# Side-chain substitutions in a minibinder against a DUF1499 protein

The target was a DUF1499 domain-containing protein from Prochlorococcus.

Target sequence: MTDSKSGLSPCLNPLNCVFFQKEFEDVEKTFDQLVTIAQNIPRTNVLESNENYWKAVCRSLIFRFPDDLEILKIGKKIQIKSASRYGGGDLGVNGTRVGKLLTALEKLNS

Starting binder: HKITKKKIKKAKKAIKDFIEYYLKEAKKFKKNIGLPDNEDDDYEYAYLFIDQQDIYDLKIYVYLILFN

Predicted structure:
Amino acid sequence: MTDSKSGLSPCLNPLNCVFFQKEFEDVEKTFDQLVTIAQNIPRTNVLESNENYWKAVCRSLIFRFPDDLEILKIGKKIQIKSASRYGGGDLGVNGTRVGKLLTALEKLNS
Amino acid sequence: HKITKKKIKKAKKAIKDFIEYYLKEAKKFKKNIGLPDNEDDDYEYAYLFIDQQDIYDLKIYVYLILFN
Repeated sequence: MTDSKSGLSPCLNPLNCVFFQKEFEDVEKTFDQLVTIAQNIPRTNVLESNENYWKAVCRSLIFRFPDDLEILKIGKKIQIKSASRYGGGDLGVNGTRVGKLLTALEKLNS
Repeated sequence: HKITKKKIKKAKKAIKDFIEYYLKEAKKFKKNIGLPDNEDDDYEYAYLFIDQQDIYDLKIYVYLILFN
């Protein structure tokens, strides 16, 4: 659950949840680019999408494990949260997902 | 005698199908975001989508093919 005035809720379990935030010079463009990248991640089903907030479920290929991915534009910041719905750990998948999103953003702007 | 030629062929196919799936997704991704369709960097973009869970699950799946 998110509140656009106070941002994405914090990670409860850091073993299967990653939170990232950064200020961007053109936050509107950056949000749109990140959403475009995230929508095209294989096996990603969009749950909610508006001008400030985007949420989807990402499922693994073989066993279909669900992770929630959220992107929020708030002020000059972008927040990204990637979290597994269950399990005690995530094999680093959520941190890798956020890192790969940022890498793809960089490739799109180069 | 536990690992047959049939099991080896099935395991090789599973690995091949995994790689081909992500190469197809890389081409689709590049098309959808407006990048050129050239094969030189398809593996780079496929890597953007392969995660540790998928690799771990593939290893388990191949093990089950070979030893069951």

Nothing was measured: all structures and effects on binding were predicted by a model.

## Tyr21Glu

Tyr21, in the binder's first helix, hydrogen-bonded to target Arg43 and lay against target Leu61. The prediction for Tyr21Glu was weaker binding, so the starting design remained the baseline. Glutamate lost the hydrogen bond and only grazed Leu61. A new salt bridge between binder Glu25 and Arg43 apparently could not make up for the missing ring.

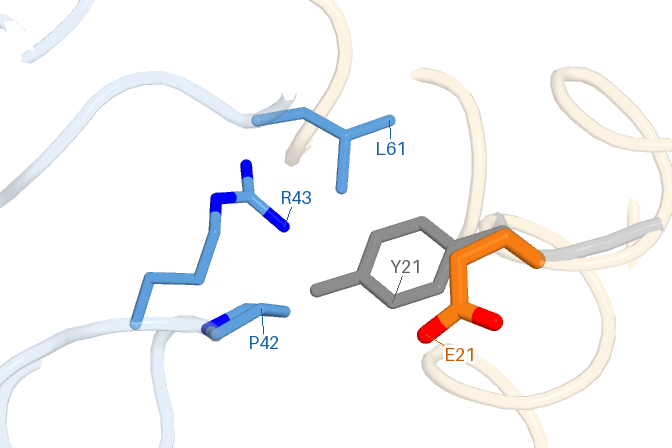
Tyr21Glu near target Pro42, Arg43 and Leu61, with the old side chain gray, the new one orange and target residues blue. These views use one predicted model apiece and draw its polar contacts as dashes; the text goes by what most predictions agree on, which may be fewer bonds.

## Ile50Asp

Ile50, in the loop before the binder's third helix, hydrogen-bonded to target Lys100 through its backbone. With Ile50Asp, affinity was expected to stay put, and the baseline stood. Aspartate formed salt bridges with target Arg43 and Arg97, but the backbone bond disappeared, suggesting a roughly even exchange.

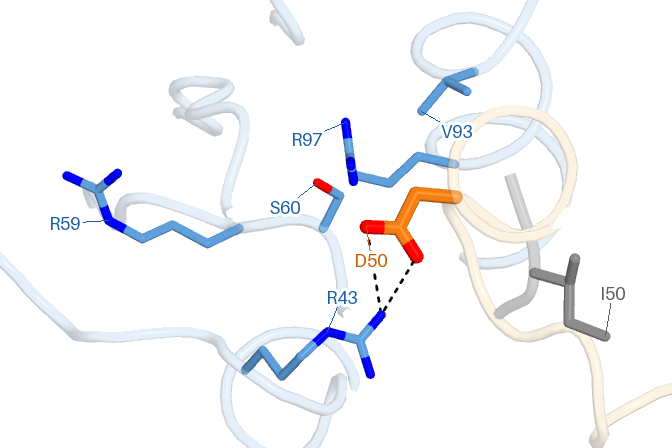
Ile50Asp near target Arg43 and Arg97, with the old binder superimposed on the new pose.

## Leu58Thr

Leu58, in the binder's third helix, rested on target Ile62. Leu58Thr counted as neutral for predicted binding and was not kept. The smaller threonine scarcely reached target Leu61 and Ile62, although a new hydrogen bond from binder Asp57 to the Ile62 backbone may have compensated.

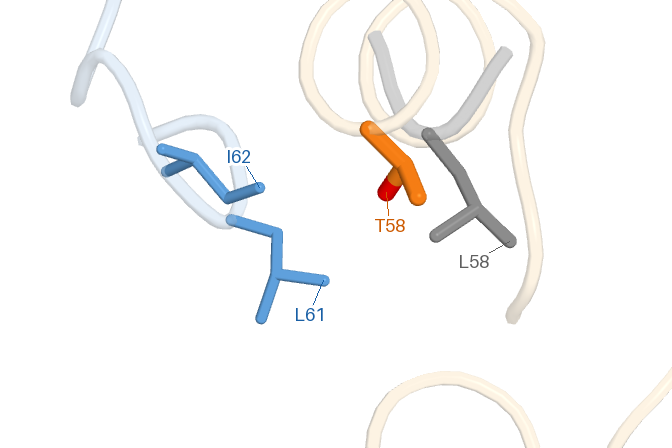
Leu58Thr beside target Leu61 and Ile62.

## Asp57Trp

The adjacent binder residue, Asp57, touched target Ile62 and Phe63. By the model's reckoning, Asp57Trp bound about as well as the baseline, and aspartate stayed. Tryptophan met the same partners, so its larger nonpolar surface seemed to add little.

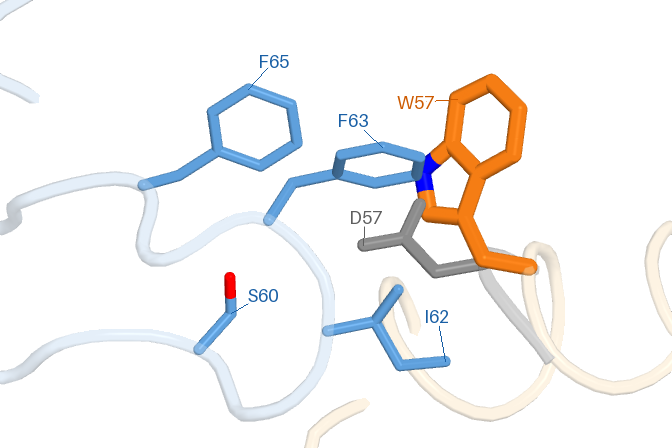
Asp57Trp beside target Ser60, Ile62, Phe63 and Phe65.

## Ile33Leu

Ile33, in the first helix, only brushed target Thr36, Asn40 and Leu108. The binder was changed by Ile33Leu; what followed was enhanced predicted binding and a new baseline. Leucine settled against these same residues. Since the two side chains are isomers, the gain probably came from shape, with a branch farther from the backbone fitting this patch better.

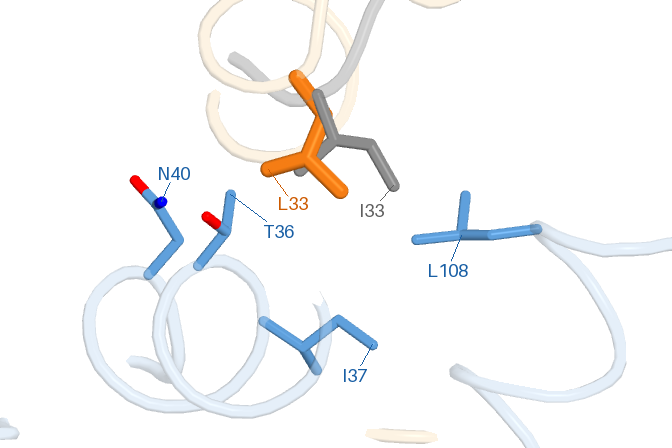
Ile33Leu among target Thr36, Ile37, Asn40 and Leu108.

## Asp51Asn

Binder loop residue Asp51 lay against target Val93. For Asp51Asn, the computed verdict was much the same binding, and the mutation was dropped. Asparagine preserved the contact, suggesting that the negative charge mattered little in this setting.

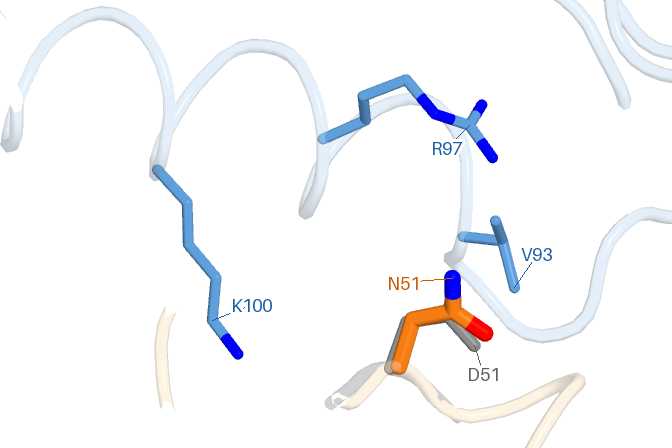
Asp51Asn near target Val93, Arg97 and Lys100.

## Leu33Tyr/Phe49Leu

Binder Leu33 contacted target Thr36, Asn40 and Leu108, while Phe49, in the binder's second helix, covered target Ile41 and Pro42. With Leu33Tyr/Phe49Leu, affinity was predicted to increase, and both mutations entered the baseline.

Tyr33 retained Thr36 and Leu108, and Leu49 retained Pro42. Nearby, binder Asp51 exchanged target Val93 for a salt bridge with target Arg97, and binder Gln52 lost its hydrogen bonds to the target. These mixed changes offered no clear explanation, and neither mutation could be credited alone.

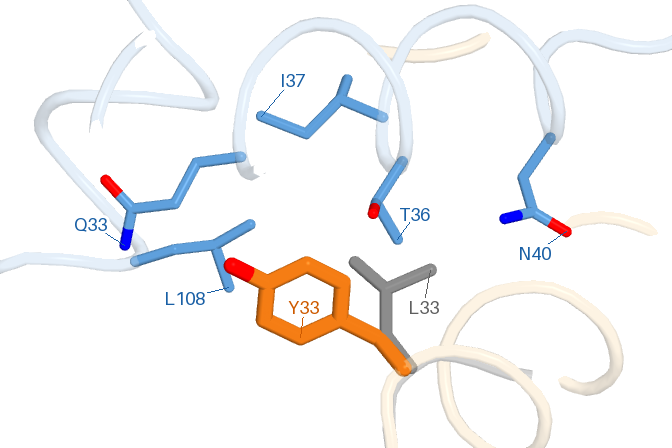
Leu33Tyr among target Gln33, Thr36, Ile37, Asn40 and Leu108.

## Asp51Gly

Binder Asp51 now paired with target Arg97. Asp51Gly emerged as a winner for predicted binding and was carried forward. Glycine made no lasting target contact, so the benefit was probably indirect. It tolerates backbone angles unfavorable to other residues and may have eased the turn into the third helix.

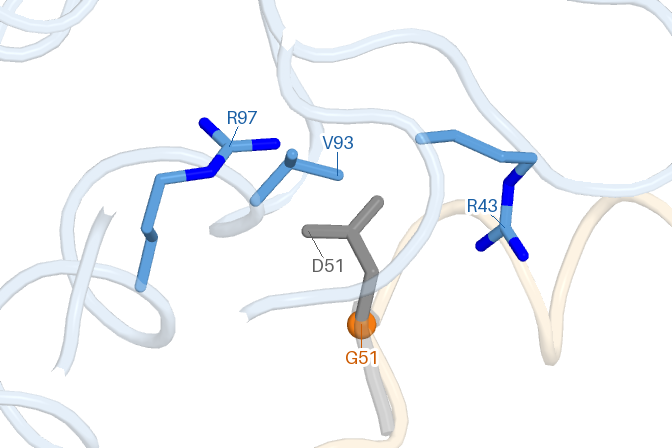
Asp51Gly near target Arg43, Val93 and Arg97.

## Phe29Leu

Phe29, in the binder's first helix, pressed against target Ile37 and Asn40. The model rated Phe29Leu a far weaker binder than the baseline, and it was rejected. The mutant could not be placed reliably on the target, leaving its contacts unknown. Leucine plausibly lacked the reach and flat face needed against this target helix.

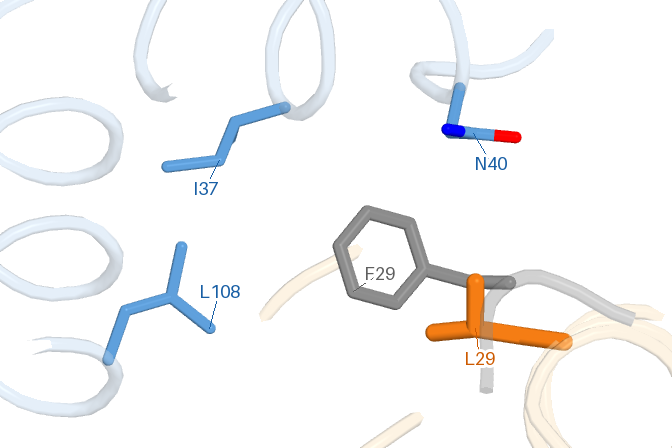
Phe29Leu near target Ile37, Asn40 and Leu108.

## Tyr56Trp/Ile60Leu

In the binder's third helix, Tyr56 touched target Leu91 and Val93 and hydrogen-bonded to the Leu91 backbone; binder Ile60 touched target Phe63. Tyr56Trp/Ile60Leu was introduced, and the predicted consequence was impaired binding. Neither mutation was kept.

Leu60 still met Phe63, and Trp56 preserved the Leu91 interactions but lost Val93. Binder Leu48 and Gln53 also parted from target Lys100 and Phe65, respectively. Packing may have loosened, though either mutation could have been responsible.

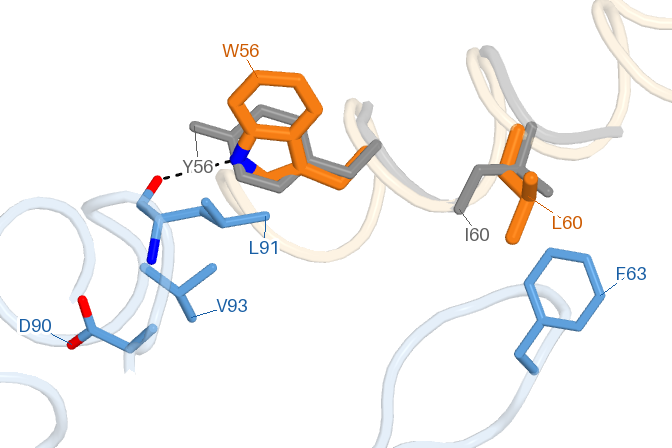
Tyr56Trp/Ile60Leu near target Phe63, Asp90, Leu91 and Val93.

## Tyr22Asn/Tyr33Trp

In the binder's first helix, Tyr22 hydrogen-bonded to target Arg43, and Tyr33 rested on target Thr36 and Leu108. The forecast for Tyr22Asn/Tyr33Trp was poorer binding, and the baseline held. Asn22 had no stable partner, whereas Trp33 additionally reached target Gln33 and Ile37. The lost bond, crowding by tryptophan, or both could have caused the decline.

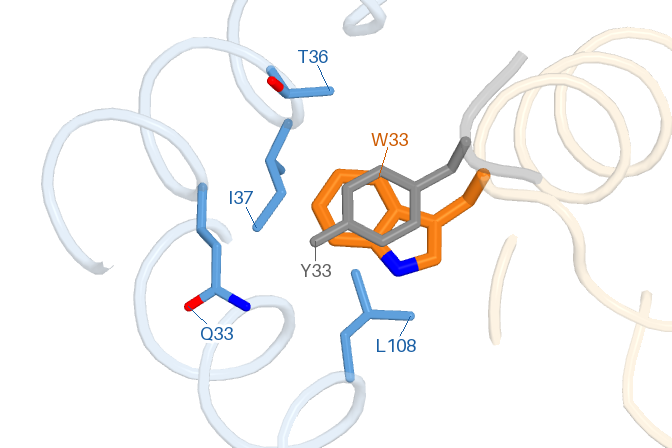
Tyr33Trp among target Gln33, Thr36, Ile37 and Leu108.

## Glu25Tyr

Glu25, also in the binder's first helix, lay against target Pro42. With Glu25Tyr, affinity was expected to decrease, so glutamate stayed. Tyrosine kept the contact, and binder Tyr21 and Tyr22 joined it on Pro42. However, binder Leu49 left that proline and binder Leu35 left target Leu108, suggesting that the added ring displaced more useful packing.

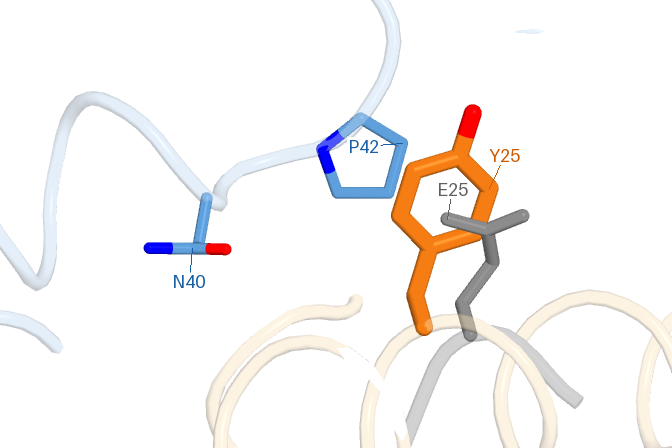
Glu25Tyr beside target Asn40 and Pro42.

## Gln53Leu

Gln53, in the binder's third helix, sat among target Ser60, Phe65 and Val93. Gln53Leu was a heavy loser in predicted binding and was discarded. No reliable bound arrangement emerged to explain the loss. Perhaps this partly polar site suited a slender side chain with an amide tip better than a shorter, branched hydrocarbon.

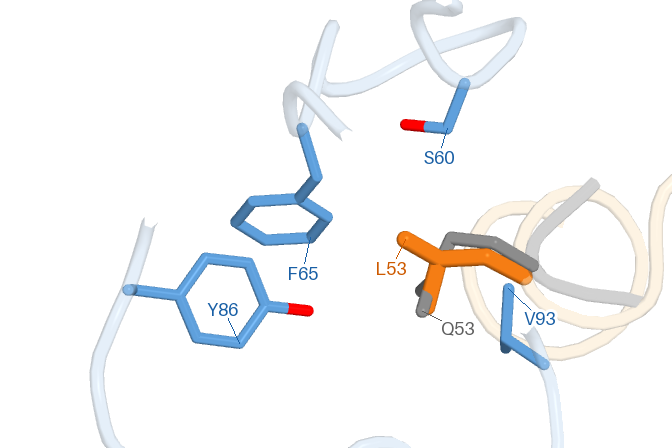
Gln53Leu among target Ser60, Phe65, Tyr86 and Val93.

## Tyr45Asn

Tyr45, in the binder's second helix, leaned on target Lys107 and Leu108. In the model's estimation, Tyr45Asn bound far more weakly than the baseline, which was retained. Asparagine replaced this packing with a hydrogen bond to Lys107, while binder Leu35 and Leu49 lost touch with target Leu108 and Ile41, respectively. The ring probably both covered the lysine's hydrocarbon stem and supported the surrounding fit.

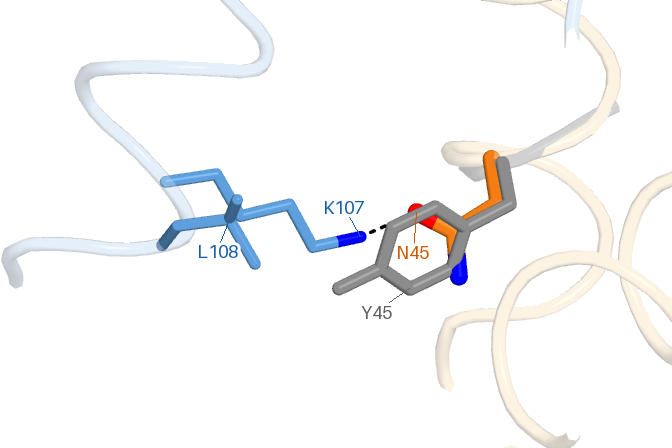
Tyr45Asn beside target Lys107 and Leu108.

## Tyr33Leu

Binder Tyr33 still touched target Thr36 and Leu108. Tyr33Leu restored the earlier residue; predicted binding improved, and the mutant became the baseline. Leucine regained target Asn40, apparently fitting better than the ring, although binder Tyr45 lost contact with Leu108. This hinted that Phe49Leu had driven the earlier paired gain, but the intervening Asp51Gly left that uncertain.

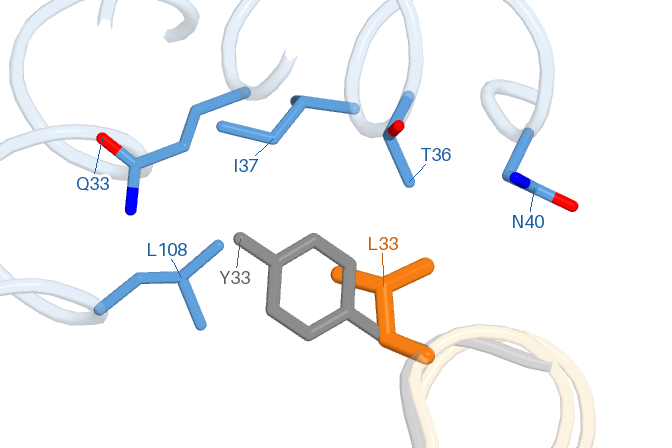
Tyr33Leu among target Gln33, Thr36, Ile37, Asn40 and Leu108.

## Tyr47Gln

Tyr47, in the binder's second helix, lay against target Lys100 and hydrogen-bonded to it through the backbone. The prediction for Tyr47Gln was essentially unchanged binding, and tyrosine stayed. Glutamine lost the packing but kept the backbone bond, suggesting that the ring was dispensable.

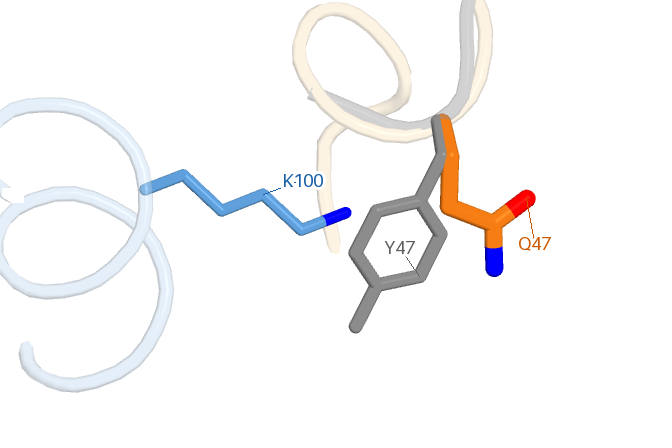
Tyr47Gln beside target Lys100.

## His1Gln

His1, at the binder's amino terminus, had no persistent target contact. With His1Gln, affinity was expected to remain about level, and the mutation was not adopted. Glutamine likewise found no steady partner, consistent with a position outside the interface.

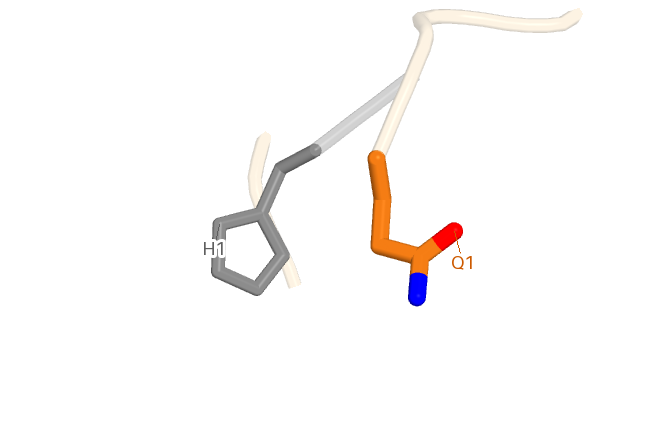
His1Gln, with no target residue near enough to be drawn.

## Ile33Leu/Phe49Leu/Asp51Gly

The best design overall carried Ile33Leu/Phe49Leu/Asp51Gly. It was predicted to bind far better than the starting design, through a confidently modelled interface.

Final binder: HKITKKKIKKAKKAIKDFIEYYLKEAKKFKKNLGLPDNEDDDYEYAYLLIGQQDIYDLKIYVYLILFN

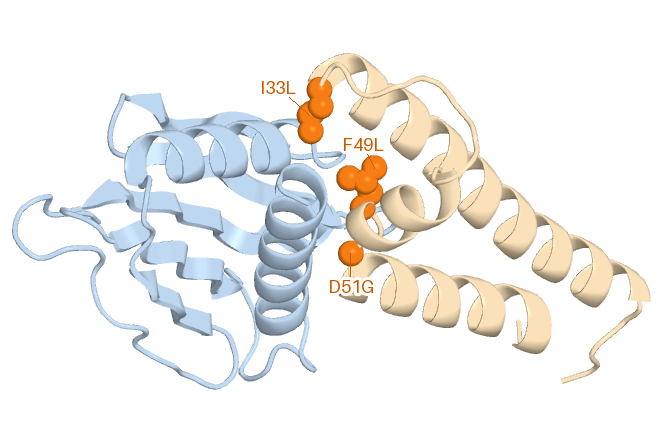
The final complex, with the target pale blue, the binder pale orange and the changes Ile33Leu/Phe49Leu/Asp51Gly as orange spheres.

Against the target's helices, the predictions favored closely fitted nonpolar surfaces: binder Phe29 on target Ile37 and Asn40, binder Leu33 among target Thr36, Asn40 and Leu108, and binder Tyr45 on target Lys107. Leucine served better than isoleucine or tyrosine at position 33. Binder Leu49 covered target Ile41 and Pro42, though its contribution was never isolated, and glycine was preferred at binder position 51, perhaps for flexibility.

Along the target's loops, the favored design combined packing with polar bonds. Binder Tyr21, Tyr22 and Asp54 engaged target Arg43, binder Gln53 fitted among target Ser60, Phe65 and Val93, and binder Tyr56 met target Leu91 and Val93. Binder positions 1, 47, 50, 57 and 58 tolerated the substitutions tried.

The predictions argued against replacing the rings at binder positions 21, 29 and 45 with smaller side chains, and against leucine at 53 or tyrosine at 25. Extra bulk or new salt bridges did not reliably improve computed binding, which appeared to depend more on each side chain matching the shape of its site.